Interface edits in a nanobody against a SIMPL domain-containing protein

The target was a SIMPL domain-containing protein from Rhodobacterales.

Target sequence: MWRVAVLAILVGIGLTARASAQDTPRLISVTGEGQVEVAPDMAIITLGVTHEAKNAQDAMAEVSKAVTGILTRLGETGIENRDIQTSRFSLNPVWSNRNSSNGNRAEITGFSASNAVSVRVRDLSVLGAVLTQVVQDGANDFNGLQFALQDPEPLMETARTRAVQDAMAKAQQMAAAAGVTLGAVQSIAEHSGRNQPVMMERAMMSDSSIPIAEGEVSISASVSMEFAIEN

Starting nanobody, numbered sequentially along the chain: QVQLQESGGGLVQPGGSLRLSCAASGGSLDNYVMSWVRQAPGEGREWVSSIFWSLGHTFYADSVKGRFTIARDNVKNTLYLLMDSLKSDDTAVYYCAKGSKLMPGDSADHWGQGTQVTVSS

Folding the sequences together gives this model.
């Protein structure tokens, strides 16, 4: 019986296809953060006027009357028209609970009308008086409060400068740790959507005789930077 | 989810004083209105007082103005009602409420369980 000789498998040249490699630039990439905290000098408060009535026209009329009174009073207090904004009317049906005579059917029993007034208060010392006034004139719902800055741009410039300085410090630290020399700036990119003041610290406990307390507003900037690596 | 728990109710003589507390847990009170609402037996809910939590600005029903003081402690996340010169008409269950309404009736996002205040001679 003839023994089949071990087939010598021809070792074909293993083609490791070398992907076309491109030289990657030698870079240090960092993100720098800059932040400025200041006391706010402005507030935006949004208060709602909501009324219910059996018919829609009455609910709308009550809201319109209250909003008109609020706008008139704010004007008399010295709030400029540019600092007052009203929302569109909102009108919603009011539904009954089920009753045994109707089975599972809900019925409209009335209407709820709403409108909102937003007020930009550029003098925080009068914010409490403005709140008292609009509540007396018929505001009955709280829709929001935002503390802000009237002119944030100089502080944003400071935040951007700090962000660039932070990125440069990080890049120098990384270069030194890696035993390389930090080269020229290759790119700078600011991250959009981070230029808004967004933070407010909580106030301490107060009683009814204490004025409105607020924290600080934080303005921040973030930048990405790339630096050449030398040596 | 926010939980509200009232305490400090009890029996007191007319002209007496009480301090109610409402401890909030499980959520932030920032940008909300916190209120005290009371309900006497067989009656509807009556708004007593409110505070804008972040601002500290306060409002009172005419029936309690000058006698009651609403206050807050941001660190302890606790609402207070200091009641002085109590009358028999102040007898009710007192509820702590969280929501957007400045003077809530029966419409708030969250309610506490209530604490009984009884004013009797």
């Amino acid at each position: 019986m003839w023994r089949v000789a071990v087939l010598a498998i021809l070792v074909g040249i293993g083609l490791t296809a070398r992907a076309s490699a491109q030289d990657t630039p030698r870079l240090i990439s960092v993100t720098g953060e800059g932040q400025v905290e200041v006391a706010p000098d402005m507030a935006i408060i949004t208060l709602g006027v909501t009324h219910e009535a059996k018919n829609a026209q009455d609910a709308m009329a009550e809201v319109s009357k209250a909003v008109t009174g609020i706008l008139t009073r704010l004007g008399e207090t010295g709030i400029e028209n540019r600092d007052i904004q009203t929302s569109r009317f909102s009108l919603n049906p009011v539904w009954s609970n089920r009753n045994s005579s109707n089975g599972n059917r809900a019925e409209i029993t009335g209407f709820s009308a709403s409108n909102a007034v937003s007020v930009r208060v550029r003098d925080l010392s009068v914010l409490g008086a403005v709140l008292t006034q609009v509540v007396q004139d018929g505001a009955n719902d709280f829709n929001g409060l935002q503390f802000a800055l009237q002119d944030p741009e100089p502080l944003m410039e400071t935040a951007r400068t700090r962000a660039v300085q932070d990125a440069m410090a990080k890049a120098q630290q990384m270069a030194a740790a890696a035993g390389v020399t930090l080269g020229a700036v290759q790119s700078i990119a600011e991250h959009s959507g981070r230029n808004q003041p967004v933070m407010m610290e909580r106030a301490m406990m107060s009683d009814s005789s204490i004025p409105i307390a607020e924290g600080e507003v934080s303005i921040s900037a973030s930048v990405s930077m790339e630096f050449a690596i030398e040596n | 989810q926010v939980q509200l728990q009232e305490s400090g109710g009890g029996l007191v003589q007319p002209g007496g004083s009480l301090r109610l507390s409402c401890a909030a847990s499980g959520g932030s009170l920032d940008n909300y209105v916190m209120s005290w609402v009371r309900q006497a037996p067989g009656e509807g809910r009556e708004w007593v007082s409110s505070i804008f939590w972040s601002l500290g600005h306060t409002f009172y029903a005419d029936s309690v103005k000058g006698r009651f003081t609403i206050a807050r402690d941001n660190v302890k996340n606790t609402l207070y009602l200091l009641m002085d010169s109590l009358k028999s008409d102040d007898t009710a269950v007192y509820y702590c409420a969280k929501g957007s309404k400045l003077m809530p009736g029966d419409s708030a996002d969250h309610w506490g369980q209530g604490t009984q205040v009884t004013v009797s001679s």

All structures and binding outcomes described here were computed predictions, not measurements.

The first design changed S to L at position 54, in the binder's CDR2. Once this edit was made, the binder was predicted to grip the target more loosely than the starting design did. S54 had only grazed target L145 and A203, and with leucine the binder could not be placed reliably, so the contacts offered no clear explanation.

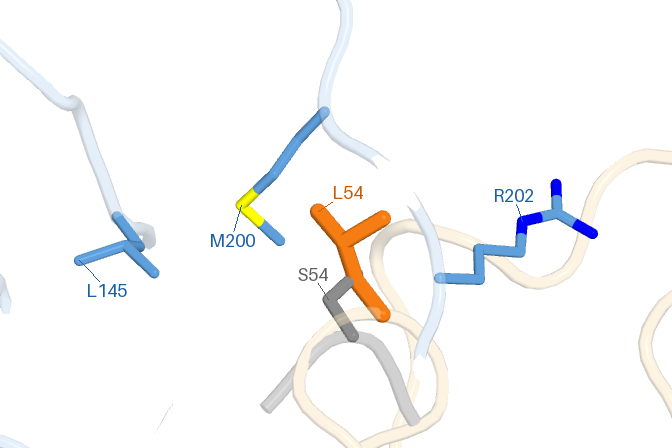
S to L at position 54, with the old side chain in gray, the new one in orange, and target L145, M200 and R202 in blue. The close-ups each come from a single predicted structure, whose polar contacts are dashed; the discussion ignores those that don't recur across predictions.

The next design combined L to F at position 55, H to Y at position 57 and S to L at position 100. The predicted outcome was a much less stable complex than the starting one. In CDR2, L55 had rested against target L145 and I212, while H57 had touched target L131 and hydrogen-bonded to T132 and the G128 backbone. In CDR3, S100 had paired its backbone with that of target F142. No dependable binding mode remained, and the loss could not be assigned to any one edit.

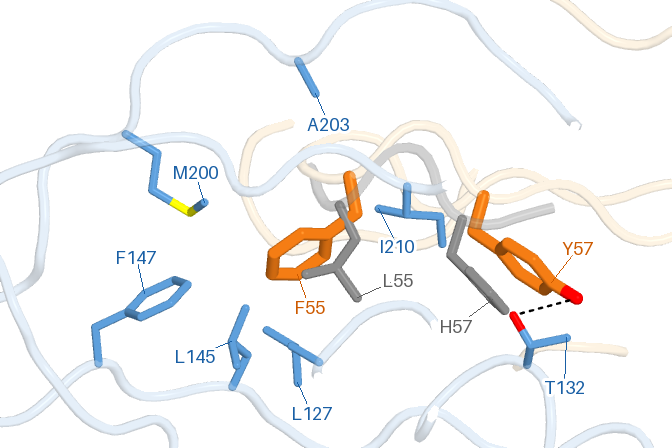
L to F at position 55 and H to Y at position 57, near target T132, L145 and F147.

When it came to H to D at position 57, S to N at position 100 and K to Y at position 101, predicted binding got far worse than at the start. Tyrosine could not keep the salt bridge from binder K101 to target D141, and aspartate would have put a charge beside target L131. Either might have hurt, but the modelled complex was too uncertain to tell.

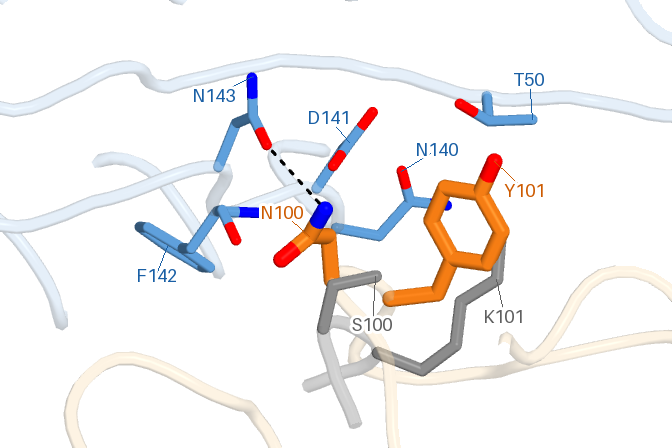
S to N at position 100 and K to Y at position 101, near target N140, D141 and F142.

Another design carried only S to R at position 100, and its computed hold on the target was neither tighter nor looser. Arginine kept the backbone hydrogen bond to target F142, and binder L102 gained a contact with that same residue. A bond between main chains does not need a particular side chain, which probably explained the tolerance. The edit was not kept.

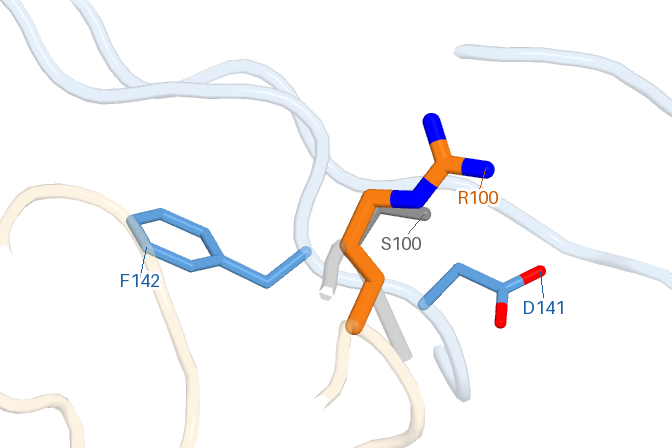
S to R at position 100, beside target D141 and F142.

V to M at position 33, in CDR1, was expected to make the nanobody a far looser binder than the starting design. Valine had sat against target F142, and the methionine variant found no convincing position on the target. The longer side chain may have needed more room than that spot allowed.

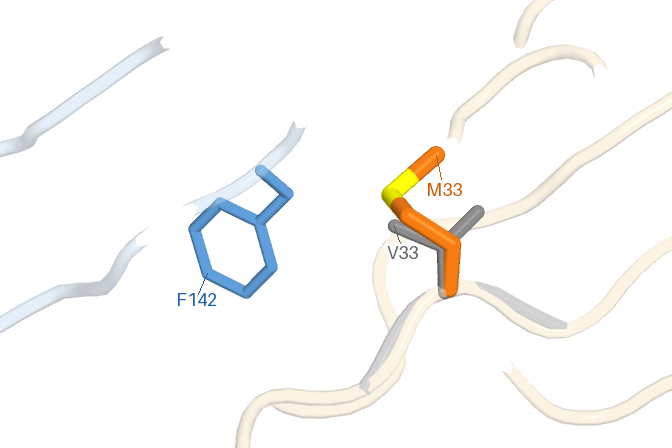
V to M at position 33, overlaid on the earlier pose beside target F142.

F to W at position 59, in CDR2, was evaluated next, and the prediction was strongly unfavorable. Binder F59 had leaned on V135 in the target's helix, whereas tryptophan gave no trustworthy arrangement. Both side chains are aromatic, so the size or shape of the double ring was a plausible cause.

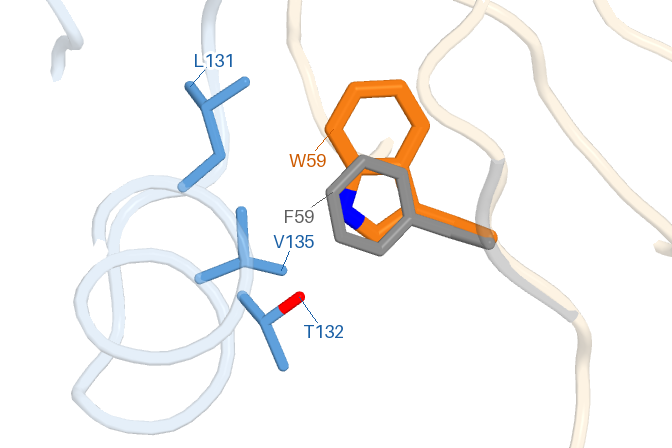
F to W at position 59, overlaid on the earlier pose with target L131, T132 and V135.

Once F to T at position 59 was made instead, the modelled grip was far looser than that of the starting design, and the binder's placement was unresolved. A small, polar threonine probably could not cover target V135 as the ring had. Together with the tryptophan result, this suggested a site closely matched to phenylalanine.

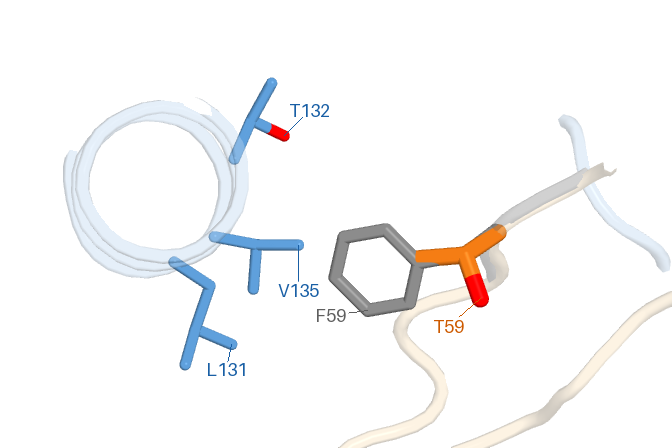
F to T at position 59, overlaid on the earlier pose with target L131, T132 and V135.

The computed outcome of L to Y at position 102, in CDR3, was a greatly destabilized complex. Leucine had nestled among target V135, N140 and D141, with a backbone hydrogen bond to N140. Tyrosine left no reliable structure to inspect, but its rigid ring may have crowded the site and pulled the backbones apart. The starting sequence remained the best design so far.

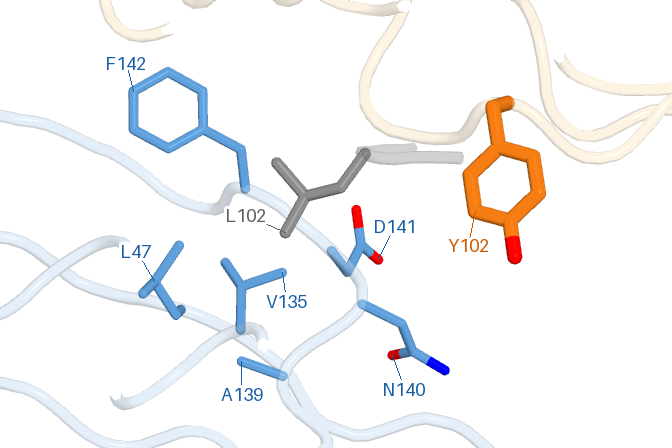
L to Y at position 102, overlaid on the earlier pose among target V135, N140, D141 and F142.

With L to I at position 55, predicted binding got better. Leucine had touched target L145 and the loop residue I212. With isoleucine the binder shifted, and the side chain met target L131 in the helix and L145 and F147 in a strand. Branching closer to the backbone may have suited this hydrophobic patch. The edit was carried forward in the new best design so far.

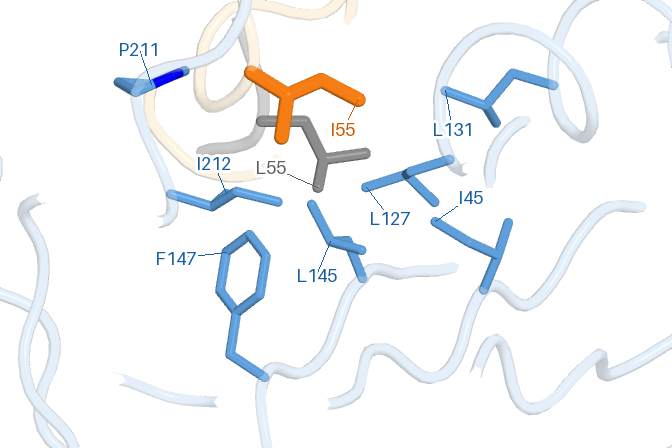
L to I at position 55, with target L131, L145, F147 and I212.

Onto that background went S to L at position 54, G to A at position 56 and H to L at position 57. The predicted effect was a tighter hold. The binder shifted again, and L54 lay against target L145 and F147, where serine had only brushed L145. Binder L57 gave up the histidine's hydrogen bonds but stayed against target G128 and L131, while position 56 made no lasting contact before or after. In CDR1, D30 gained a salt bridge to target R202, and N31 a hydrogen bond to the backbone of target L145.

Broader hydrophobic coverage may have helped, though no single edit could be credited. L54 had fared worse alone in the starting design, so its effect seemed to depend on its neighbors. All three edits were kept in the best design so far.

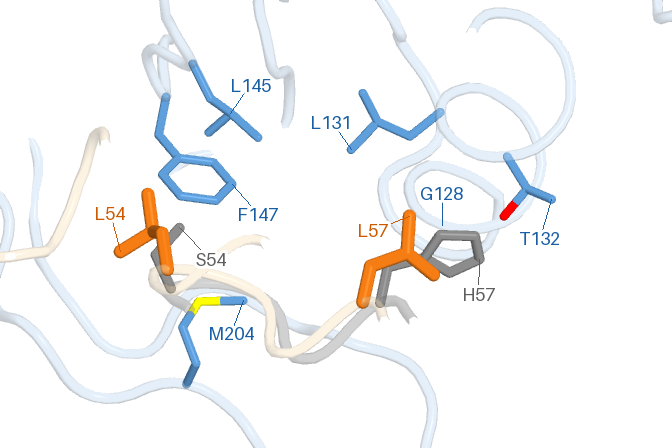
H to L at position 57 and S to L at position 54, with target G128, L131, L145 and F147.

L to N at position 54 was predicted to give a much looser binder than the best design so far, and it yielded no well-defined complex. Asparagine is close to leucine in size, but its polar amide was probably a poor partner for target L145 and F147, which the leucine had covered in this background.

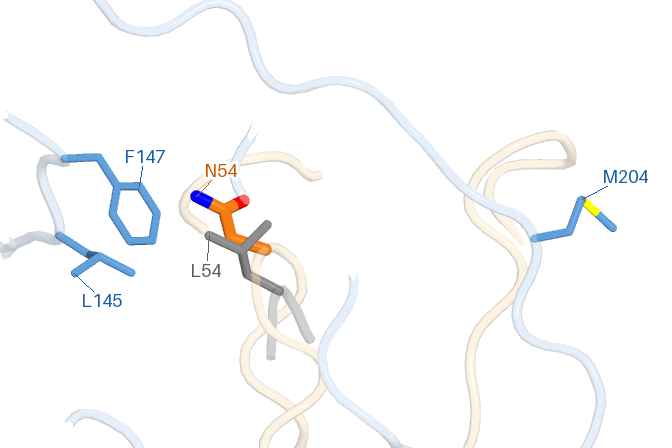
L to N at position 54, near target L145, F147 and M204.

D to R at position 30, F to R at position 52 and S to I at position 100 were evaluated together, and the computed verdict was strongly unfavorable. The first edit reversed the charge facing target R202. The second put a charge where binder F52 had met the nonpolar target residues L131 and F142, and the third added branching beside the backbone bond to target F142. Without a credible placement, or these edits made singly, their effects could not be separated.

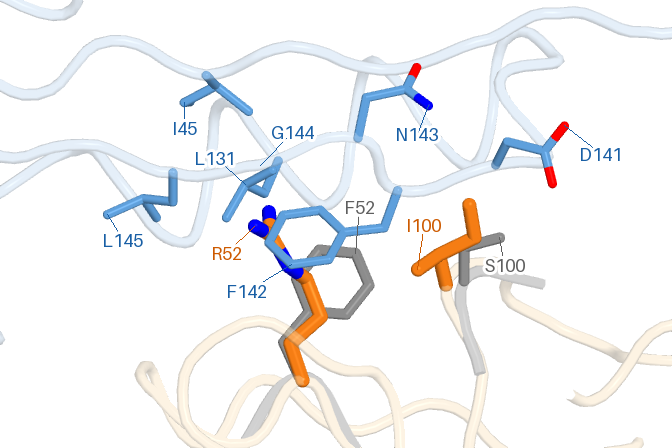
F to R at position 52 and S to I at position 100, overlaid on the earlier pose with target L131, D141 and F142.

Once I to M at position 55 was made, the binder was expected to grip far more loosely than the best design so far, in which I55 lay against target L145 and F147. The variant had no clear binding mode. Methionine is also hydrophobic, but it is unbranched and flexible. Since isoleucine had also outranked leucine, shape seemed to matter here as well as hydrophobicity.

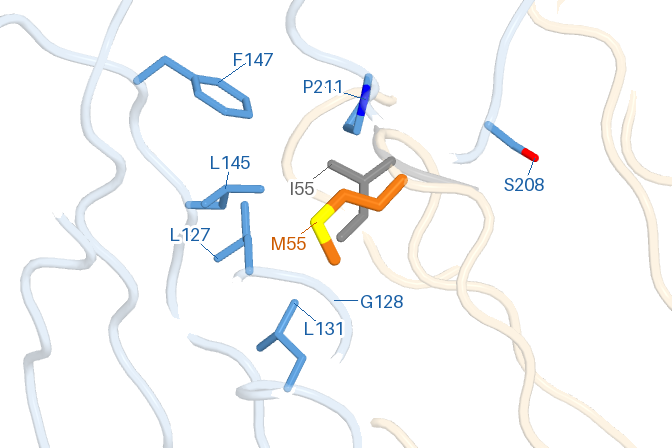
I to M at position 55, with target L131, L145 and F147.

The predicted outcome of F to I at position 52, in CDR2, was a more stable complex. Phenylalanine had touched target L131 and F142, whereas isoleucine kept only F142, and the salt bridge from binder D30 to target R202 disappeared. Those losses did not explain the gain, although a smaller side chain may have let its neighbors settle more comfortably. This became the best design so far.

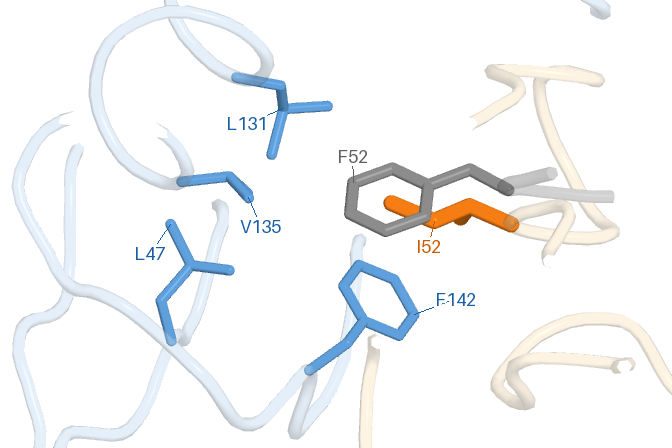
F to I at position 52, with target L47, L131, V135 and F142.

As for D to S at position 30, predicted binding stayed about where it was. Binder D30 no longer had a regular partner, and serine picked up a hydrogen bond to target E201. Such a bond competes with water and may have been worth little. The edit was not carried forward.

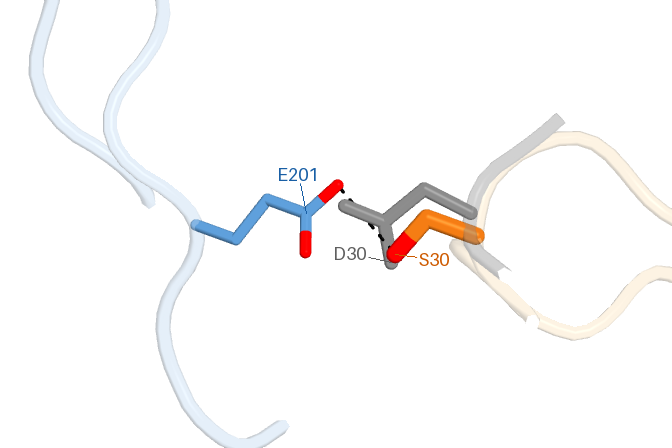
D to S at position 30, beside target E201.

A further design made D to N at position 30, Y to R at position 32 and M to E at position 103. Its modelled hold was looser than that of the best design so far. Binder position 30 still lacked a consistent partner, R32 skimmed target F142 as tyrosine had, and E103 lost methionine's faint touch on target V135. Elsewhere, binder N31 came against target G144, and binder L102 lost contact with target D141. These small changes did not single out a cause, and none of the edits was kept.

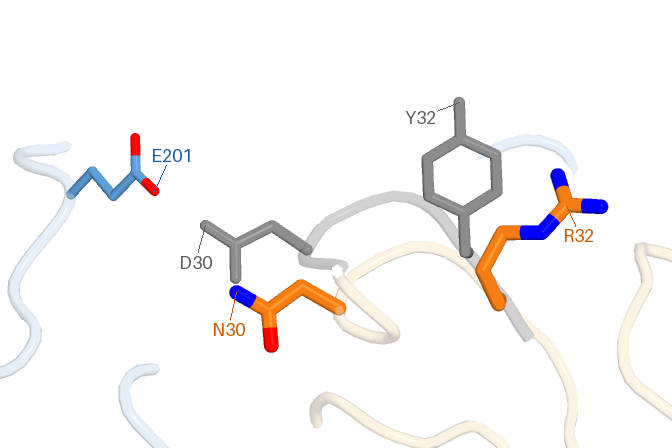
D to N at position 30 and Y to R at position 32, with target E201.

The best design overall carried F to I at position 52, S to L at position 54, L to I at position 55, G to A at position 56 and H to L at position 57, all in CDR2. It was predicted to bind far better than the starting design, with moderate confidence in the modelled interface.

Its sequence was: QVQLQESGGGLVQPGGSLRLSCAASGGSLDNYVMSWVRQAPGEGREWVSSIIWLIALTFYADSVKGRFTIARDNVKNTLYLLMDSLKSDDTAVYYCAKGSKLMPGDSADHWGQGTQVTVSS

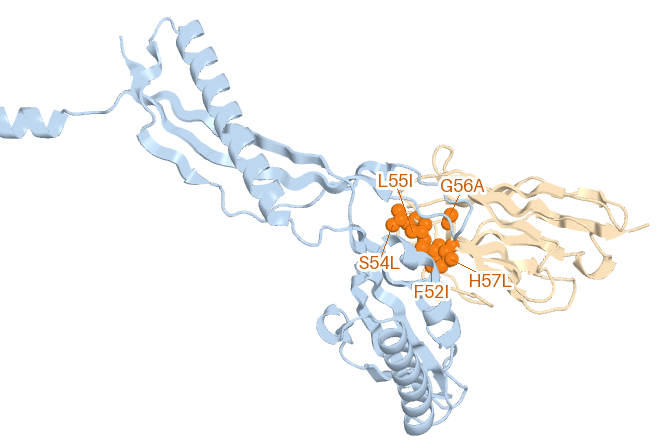
The whole final complex, with the target in pale blue, the binder in pale orange and the side chains that differ from the start as orange spheres.

Taken together, the predictions favored a binder that covered the target's hydrophobic helix and strand surface with closely fitting nonpolar side chains. Binder L54 and I55 met target L145 and F147, binder L57 met target L131 and I210, and binder F59 covered target V135. The leucines at 54 and 57 were supported as a set with A56 on the I55 background. Against target F142, the compact, branched V33 and I52 of the binder were preferred.

The favored hydrogen bonds went to the target's backbone, from binder N31 to target L145, binder S100 to target F142 and binder L102 to target N140. The side chain of L102 also fitted among target V135, D141 and F142. Position 100 tolerated arginine in the starting design and position 30 tolerated serine in the best one, and the salt bridge to target R202 appeared dispensable.

The predictions argued against extra bulk at binder positions 33, 59 and 102, asparagine in place of L54, threonine in place of F59, and a flexible methionine at 55. They favored hydrophobic side chains of a particular shape at each site, judged in the company of their neighbors.